# Side-chain swaps in a minibinder against a PTS EIIA domain

The target was a PTS EIIA type-1 domain-containing protein from Bacillota.

Target sequence: MPAEKTFFNSPFTGELHPITEVPDEAFASKVTGDGFFVYPTDHIVYAPADGSVTFVFDTRHAIGMITDSGTEYLLHIGIDTVKLNGNGFRVLVRDGQKVKKGDTLMEFDSTLIKQHAPSDACLCIFTSLQNGQEIHLATSGIVNAMDPAVWF

Starting binder sequence: SEVLRRLKLAIRAFFRLRVGLELNEERLARAAEVIARVDDVPAFLRRFAGGPLNPRGRRLQEEIKRLKREVVAERARQ

All structures and outcomes were computed rather than measured, each effect being judged by comparing predicted interfaces.

## 1. Glu26 and Val38

The first candidate had leucine in place of both Glu26, in the binder's second helix, and Val38, in the following loop. These had only grazed the target's Asn131 and Glu25, respectively. Predicted affinity decreased sharply, and the starting design remained the parent sequence. No reliable binding pose emerged, and such faint original contacts did not explain the loss.

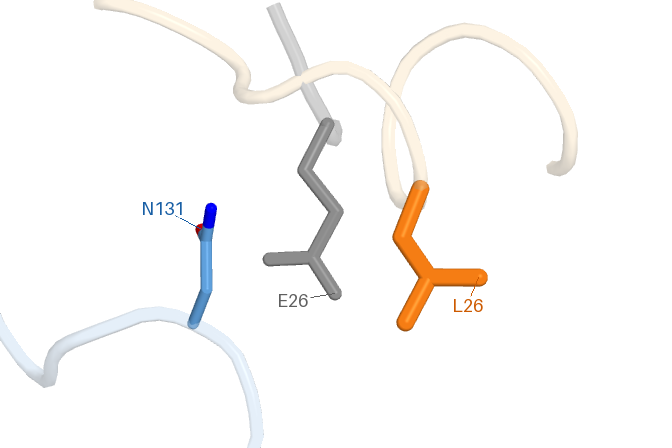
Leucine in place of binder Glu26 near target Asn131, with the old side chain gray, the new one orange and the target blue. Throughout, dashed lines are the polar contacts of just the one model drawn; the text follows the consensus of the predictions, so the two can differ.

## 2. Ala31

Glycine in place of Ala31 removed a methyl group in the second helix that had rested against the target's Val31. The candidate was expected to be a weaker binder and was set aside. Gly31 scarcely reached that valine, and binder Phe48 lost its packing there too. Binder Arg46 also lost its packing against target Val82, and Arg47 its backbone hydrogen bond to target His76. The methyl may have helped seat the helices in this parent sequence.

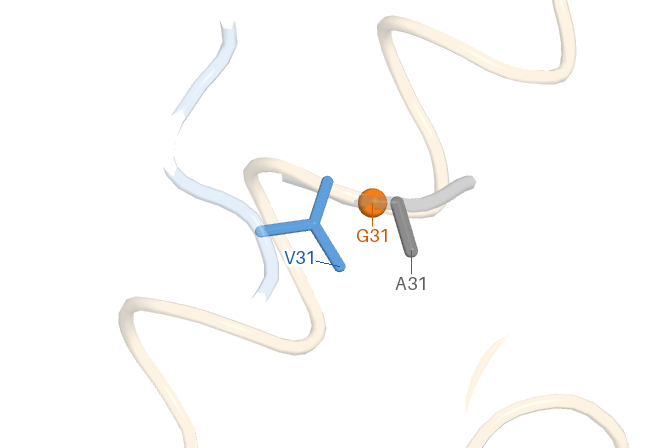
Glycine in place of binder Ala31, beside target Val31.

## 3. Asn24 and Arg27

This candidate carried tyrosine in place of Asn24, a loop residue brushing target Asn131, and glutamine in place of Arg27. From the second helix, the arginine had lain against target Val31, Thr32 and Thr127 and hydrogen-bonded to the backbone of Thr32, Phe126 and Thr127. A large decrease in predicted affinity followed, with no dependable model of the complex. The shorter, neutral glutamine probably could not reproduce those bonds, although the tyrosine may also have contributed.

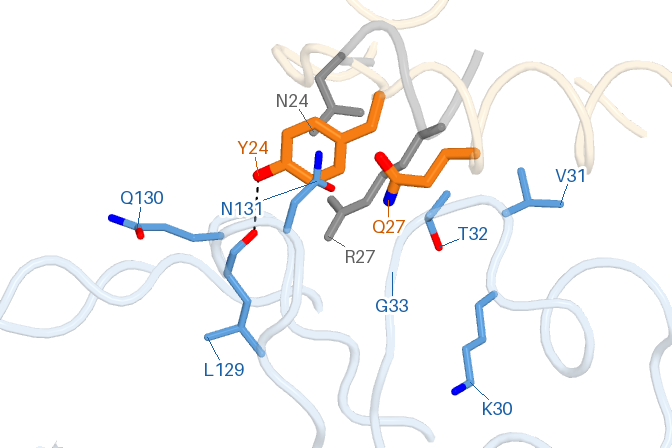
Glutamine in place of binder Arg27 and tyrosine in place of Asn24, with target residues including Val31, Thr32 and Asn131.

## 4. Gly20

Valine was put in place of Gly20, which lay in the loop after the first helix and made slight contact with target Phe55. The result was expected to be a much weaker binder, and its position on the target was uncertain. Glycine permits backbone angles that a branched residue resists, so valine may have distorted the loop.

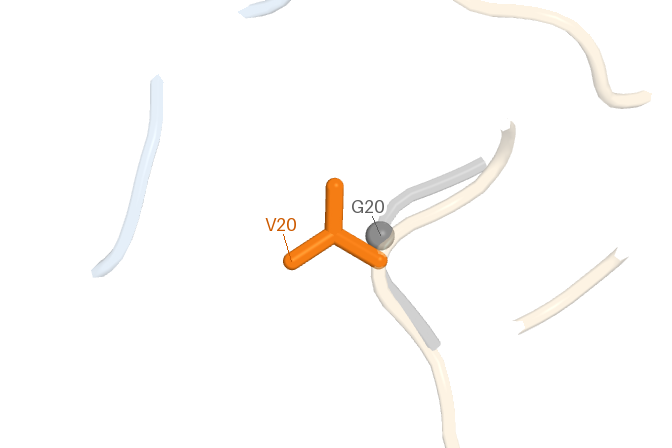
Valine in place of binder Gly20, with no target residue near enough to be drawn.

## 5. Arg37 and Val38

Lysine in place of Arg37, in the second helix, was paired with leucine in place of Val38. The arginine had formed a salt bridge with target Glu25, which the valine only skimmed. Predicted affinity fell steeply, and no trustworthy pose was found. Lysine preserved the charge, so arginine's geometry may have mattered, but the leucine, shared with candidate 1, was at least as plausible a cause.

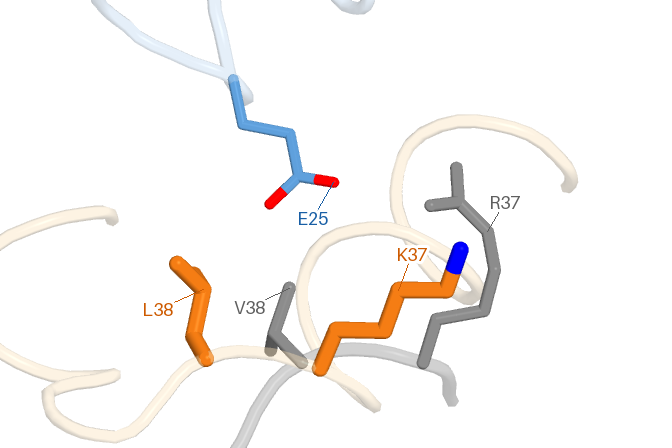
Lysine in place of binder Arg37 and leucine in place of Val38, near target Glu25.

## 6. Val34

The next swap was lysine in place of Val34, a second-helix residue in light contact with target Glu25, Ser29 and Val31. It greatly decreased predicted affinity, leaving the binder without a well-defined placement. Despite the nearby glutamate, a long, charged side chain apparently suited this site less well than a compact, nonpolar one.

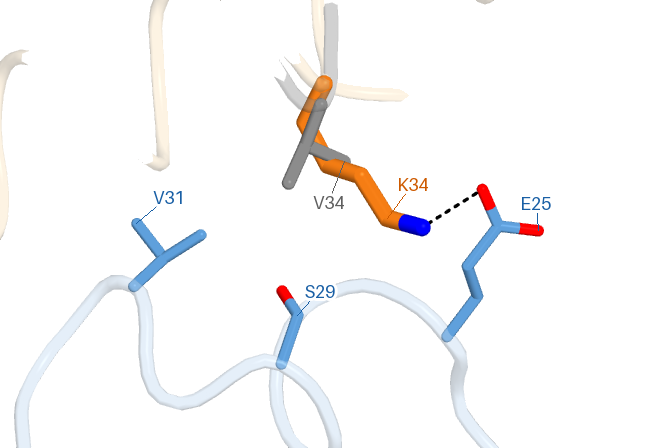
Lysine in place of binder Val34, with target Glu25, Ser29 and Val31.

## 7. Glu26 and Ala49

Here tyrosine stood in place of Glu26, on the fringe of target Asn131, and phenylalanine in place of Ala49. In the loop after the third helix, the alanine's backbone had hydrogen-bonded to target His61. The candidate was expected to bind far more weakly, and its contacts could not be assigned reliably. A rigid ring may have crowded the loop, but neither swap was tested alone.

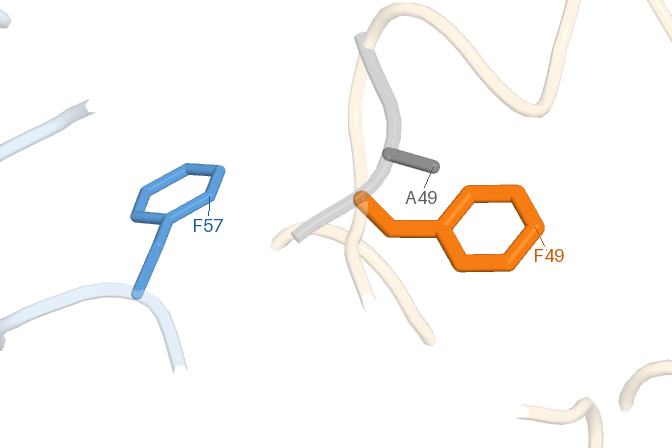
Phenylalanine in place of binder Ala49, beside target Phe57.

## 8. Val38 and Phe48

Isoleucine in place of Val38, near target Glu25, accompanied tryptophan in place of Phe48. The phenylalanine, in the third helix, had nestled against target Ala26, Phe27, Val31 and Thr32. Predicted affinity dropped substantially, with no convincing bound arrangement. The larger indole may have overfilled this mostly nonpolar patch, although every candidate that enlarged Val38 had fared similarly.

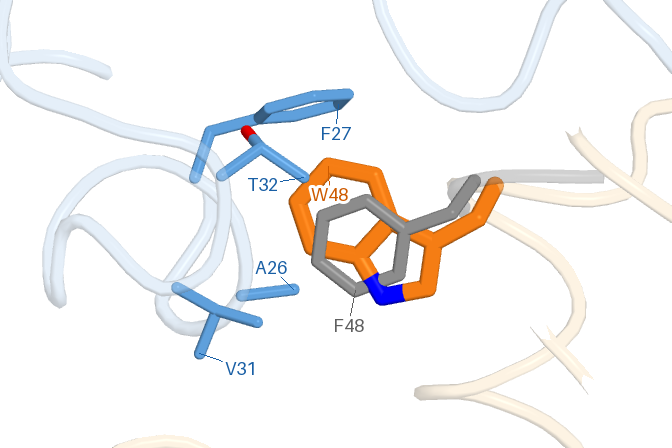
Tryptophan in place of binder Phe48, laid onto the parent's pose, with target Ala26, Phe27, Val31 and Thr32.

## 9. Glu26 and Phe48

Tyrosine in place of Glu26, beside target Asn131, was combined with alanine in place of Phe48, whose ring had covered the patch around target Phe27. A much weaker binder was predicted, and the model settled on no secure pose. Alanine probably left the patch uncovered, though the tyrosine, also present in candidate 7, could have shared responsibility.

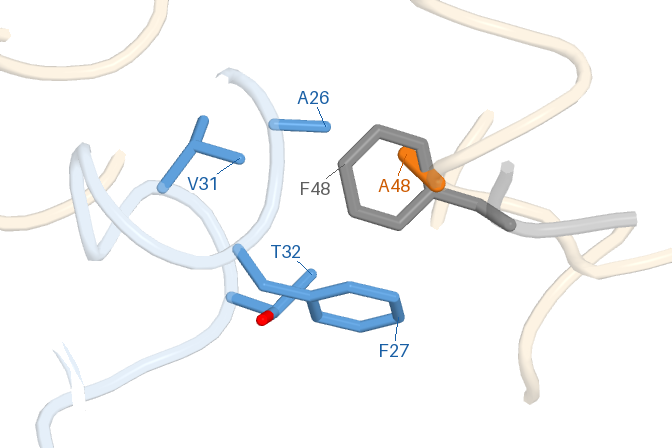
Alanine in place of binder Phe48, facing target Ala26, Phe27, Val31 and Thr32.

## 10. Phe15 and Arg27

This candidate had glutamate in place of Phe15, in the first helix, and valine in place of Arg27. Both old residues had leaned on target Val31 and Thr32, and the arginine had also bonded to the target's backbone. The decrease in predicted affinity was large, and the complex was poorly defined. Either swap offered a likely reason: glutamate brought charge to a nonpolar contact, and valine's side chain could donate no hydrogen bonds.

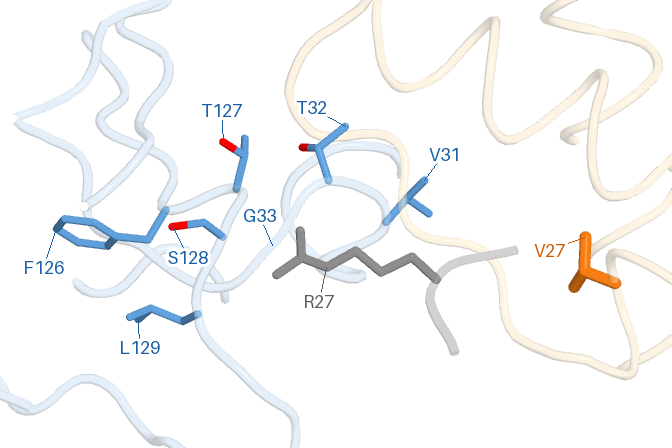
Valine in place of binder Arg27, laid onto the parent's pose, with target residues including Thr32, Phe126 and Thr127.

## 11. Val34

Arginine was tried in place of Val34, which had loosely adjoined target Glu25, Ser29 and Val31. Predicted affinity decreased greatly, and no credible pose remained. Together with the lysine result, this suggested poor tolerance for long, positive side chains here, without separating size from charge.

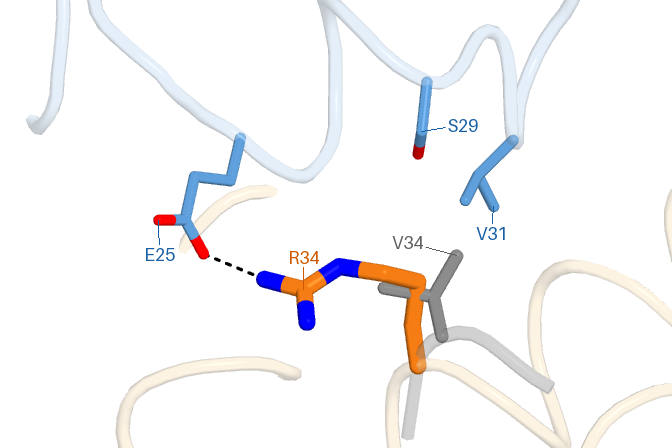
Arginine in place of binder Val34, with target Glu25, Ser29 and Val31.

## 12. Phe48 and Pro52

Leucine in place of Phe48 came with aspartate in place of Pro52. The ring had occupied the patch around target Phe27, while the loop proline had just reached target Thr59 and Asn85. This candidate was expected to be a far weaker binder and could not be placed reliably. Leucine may have covered the patch incompletely, or losing proline may have loosened the loop.

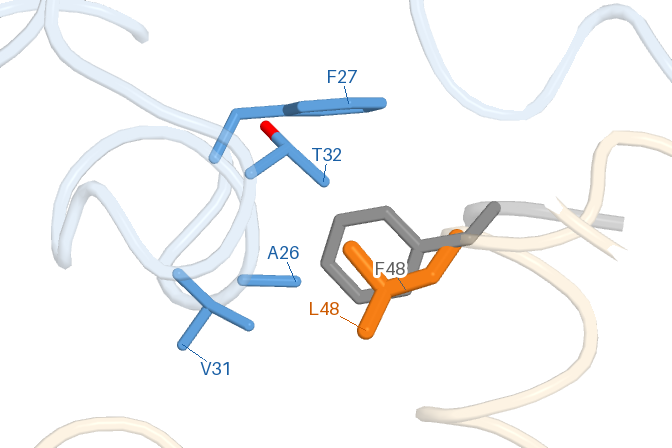
Leucine in place of binder Phe48, with target Ala26, Phe27, Val31 and Thr32.

## 13. Gly50

Serine went in place of Gly50, in the loop after the third helix, where the glycine's backbone had hydrogen-bonded to target Asp58 and Thr59. Predicted affinity increased, and this candidate replaced the starting design as the parent sequence. Ser50 kept those bonds and added packing against target Phe57. Its small side chain probably filled spare room without disturbing the backbone pairing.

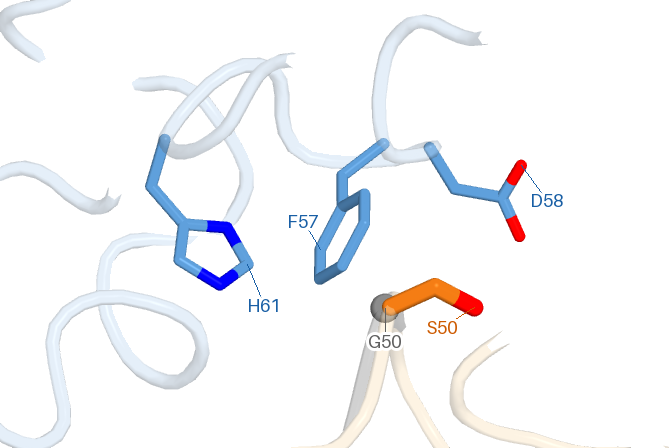
Serine in place of binder Gly50, with target Phe57, Asp58 and His61.

## 14. Leu17 and Ala31

Glutamate in place of Leu17, a first-helix residue with no persistent target contact, was combined with glycine in place of Ala31, which had sat against target Val31. The candidate was expected to be a stronger binder, and both swaps joined Ser50 in the parent sequence.

Glu17 made no lasting contact either, Gly31 only grazed target Val31, and binder Phe48 again lost its packing on that valine. The contacts did not explain the gain. Since Gly31 alone had lowered predicted affinity, Glu17 or the presence of Ser50 may have altered the balance.

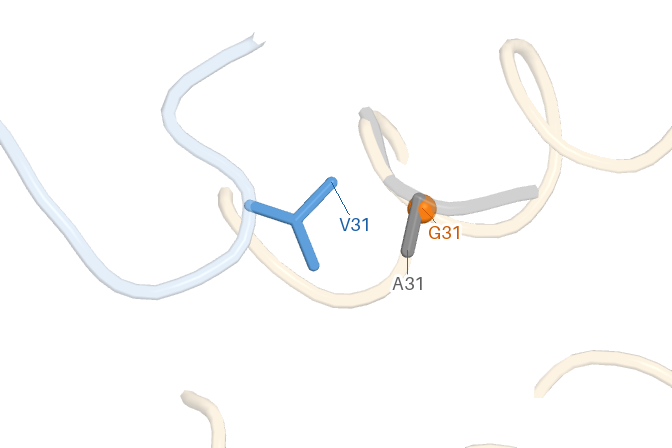
Glycine in place of binder Ala31, next to target Val31.

## 15. Arg37

The next candidate had valine in place of Arg37, the salt-bridge partner of target Glu25. Predicted affinity decreased, and the parent sequence was retained. Val37 had no consistent contact with the target, although binder Val34 now packed against target Ser29. That addition apparently did not offset the lost charge pair.

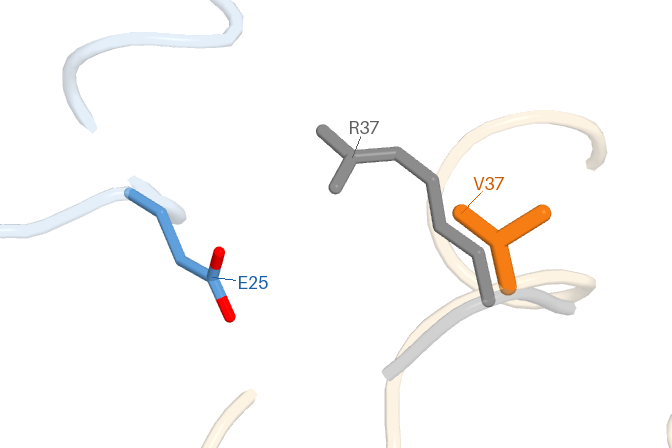
Valine in place of binder Arg37, near target Glu25.

## 16. Leu21 and Arg46

Isoleucine in place of Leu21 was paired with proline in place of Arg46. The loop leucine had contacted target Thr32 and Thr127. The arginine, in the third helix, had formed a salt bridge with target Asp80 and lain along Val82 and the like-charged Lys83. Predicted affinity fell sharply.

Ile21 retained only target Thr32, and Pro46 hardly reached target Val82. Binder Val34 gained packing against target Val31, but binder Arg37 lost its salt bridge and Arg47 its packing against target Asp24 and Ala26. Proline probably disturbed the helix as well as removing a charge pair, though its effect was not isolated.

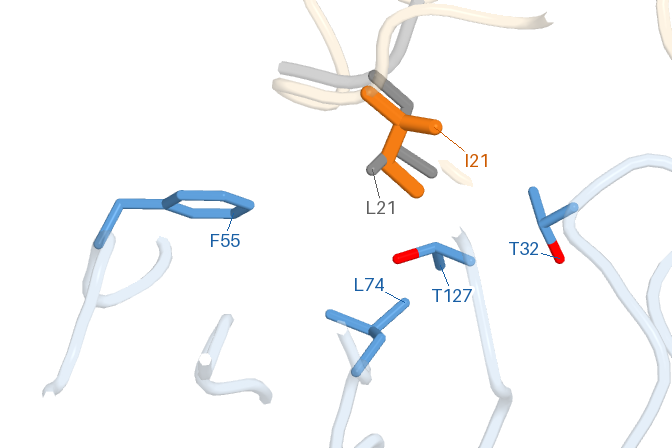
Isoleucine in place of binder Leu21, with target Thr32, Phe55, Leu74 and Thr127.

## 17. Leu21 and Gly51

Both swaps lay in loops: threonine in place of Leu21, which had pressed against target Thr32 and Thr127, and tyrosine in place of Gly51, which had brushed target Asp58, Thr59 and Val82. A much weaker binder was expected, with no clear bound position. Threonine may have supplied too little nonpolar surface, or tyrosine may have disrupted the backbone bonds of neighbouring Ser50.

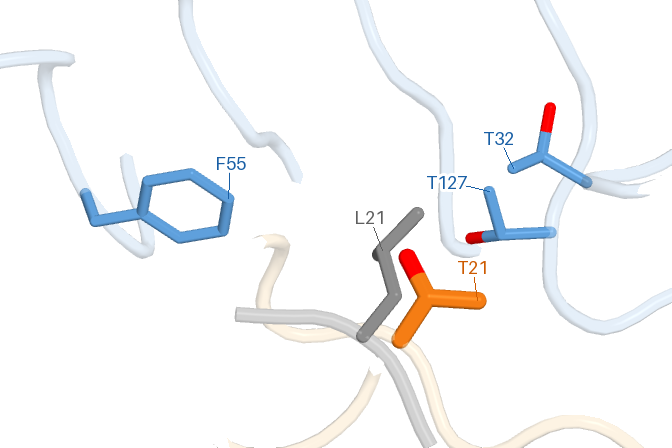
Threonine in place of binder Leu21, with target Thr32, Phe55 and Thr127.

## 18. Leu23 and Ala49

Phenylalanine was put in place of both Leu23 and Ala49. In this parent sequence these loop residues made only glancing contacts, the leucine with target Val31 and the alanine with target Phe57, His61 and Val82. Predicted affinity decreased steeply, and the pose was unreliable. The parallel with candidate 7 suggested that a ring fitted position 49 poorly, but a second swap clouded each case.

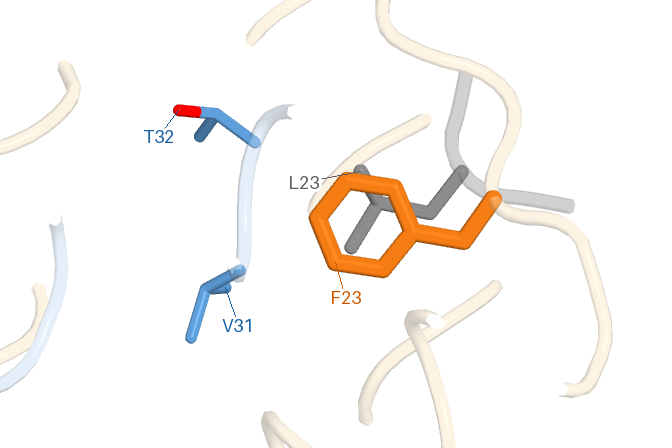
Phenylalanine in place of binder Leu23, near target Val31 and Thr32.

## 19. Arg30 and Ala49

Methionine in place of Arg30 accompanied glutamine in place of Ala49. The second-helix arginine had packed against target Lys30 and Val31, while the alanine had lightly met target Phe57, His61 and Val82. Predicted affinity increased, and both swaps were kept.

Met30 preserved the packing, and the backbone of Gln49 hydrogen-bonded to target His61. Target Asp58 gained a salt bridge from binder Arg18 and a further hydrogen bond to its backbone from Ser50, while binder Phe15 lost its packing against target Val31. Methionine may have relieved repulsion near target Lys30, and flexible glutamine may have settled the loop, but neither could be credited separately.

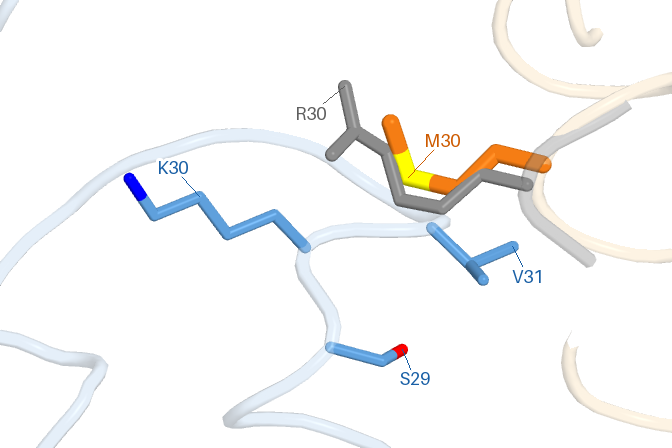
Methionine in place of binder Arg30, with target Ser29, Lys30 and Val31.

## The resulting design

Candidate 19 was the best overall and was expected to be a far stronger binder than the starting design. It carried the swaps to Glu17, Met30, Gly31, Gln49 and Ser50.

Final binder sequence: SEVLRRLKLAIRAFFRERVGLELNEERLAMGAEVIARVDDVPAFLRRFQSGPLNPRGRRLQEEIKRLKREVVAERARQ

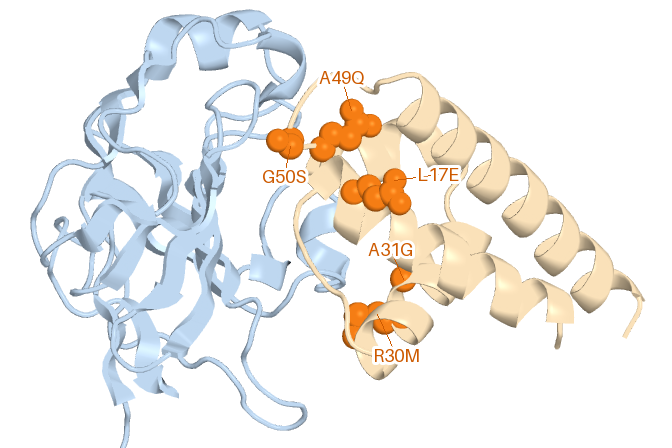
The whole final complex, with the target pale blue, the binder pale orange and the side chains that differ from the start as orange spheres.

## What the target asked of a binder

The predictions favored nonpolar cover over the target's Ala26, Phe27, Val31, Thr32 and Thr127, shared among binder Phe15, Leu21, Met30 and Phe48. Arginines supplied the polar anchors: binder Arg27 bonded to the target's backbone, while Arg18 paired with target Asp58, Arg46 with Asp80, and Arg47 with Asp24 and Asp80. Arginine was also preferred to valine at binder position 37, although its bridge to target Glu25 was not among the final contacts.

Beside target Phe57, Asp58, Thr59 and His61, the predictions favored a binder loop that hydrogen-bonded through its backbone. Small, polar serine at position 50 was the only swap to raise predicted affinity on its own. Glutamine at 49 with methionine at 30, and glutamate at 17 with glycine at 31, were supported only as pairs.

The clearest things to avoid in the binder were valine at position 20 and lysine or arginine at 34. Paired swaps also argued, less directly, against replacing Leu21, Arg27 or Phe48, and against larger residues at 38, leucine or tyrosine at 26, proline at 46 and phenylalanine at 49. As Gly20 and Val34 showed, a residue with little target contact could still matter greatly to predicted affinity.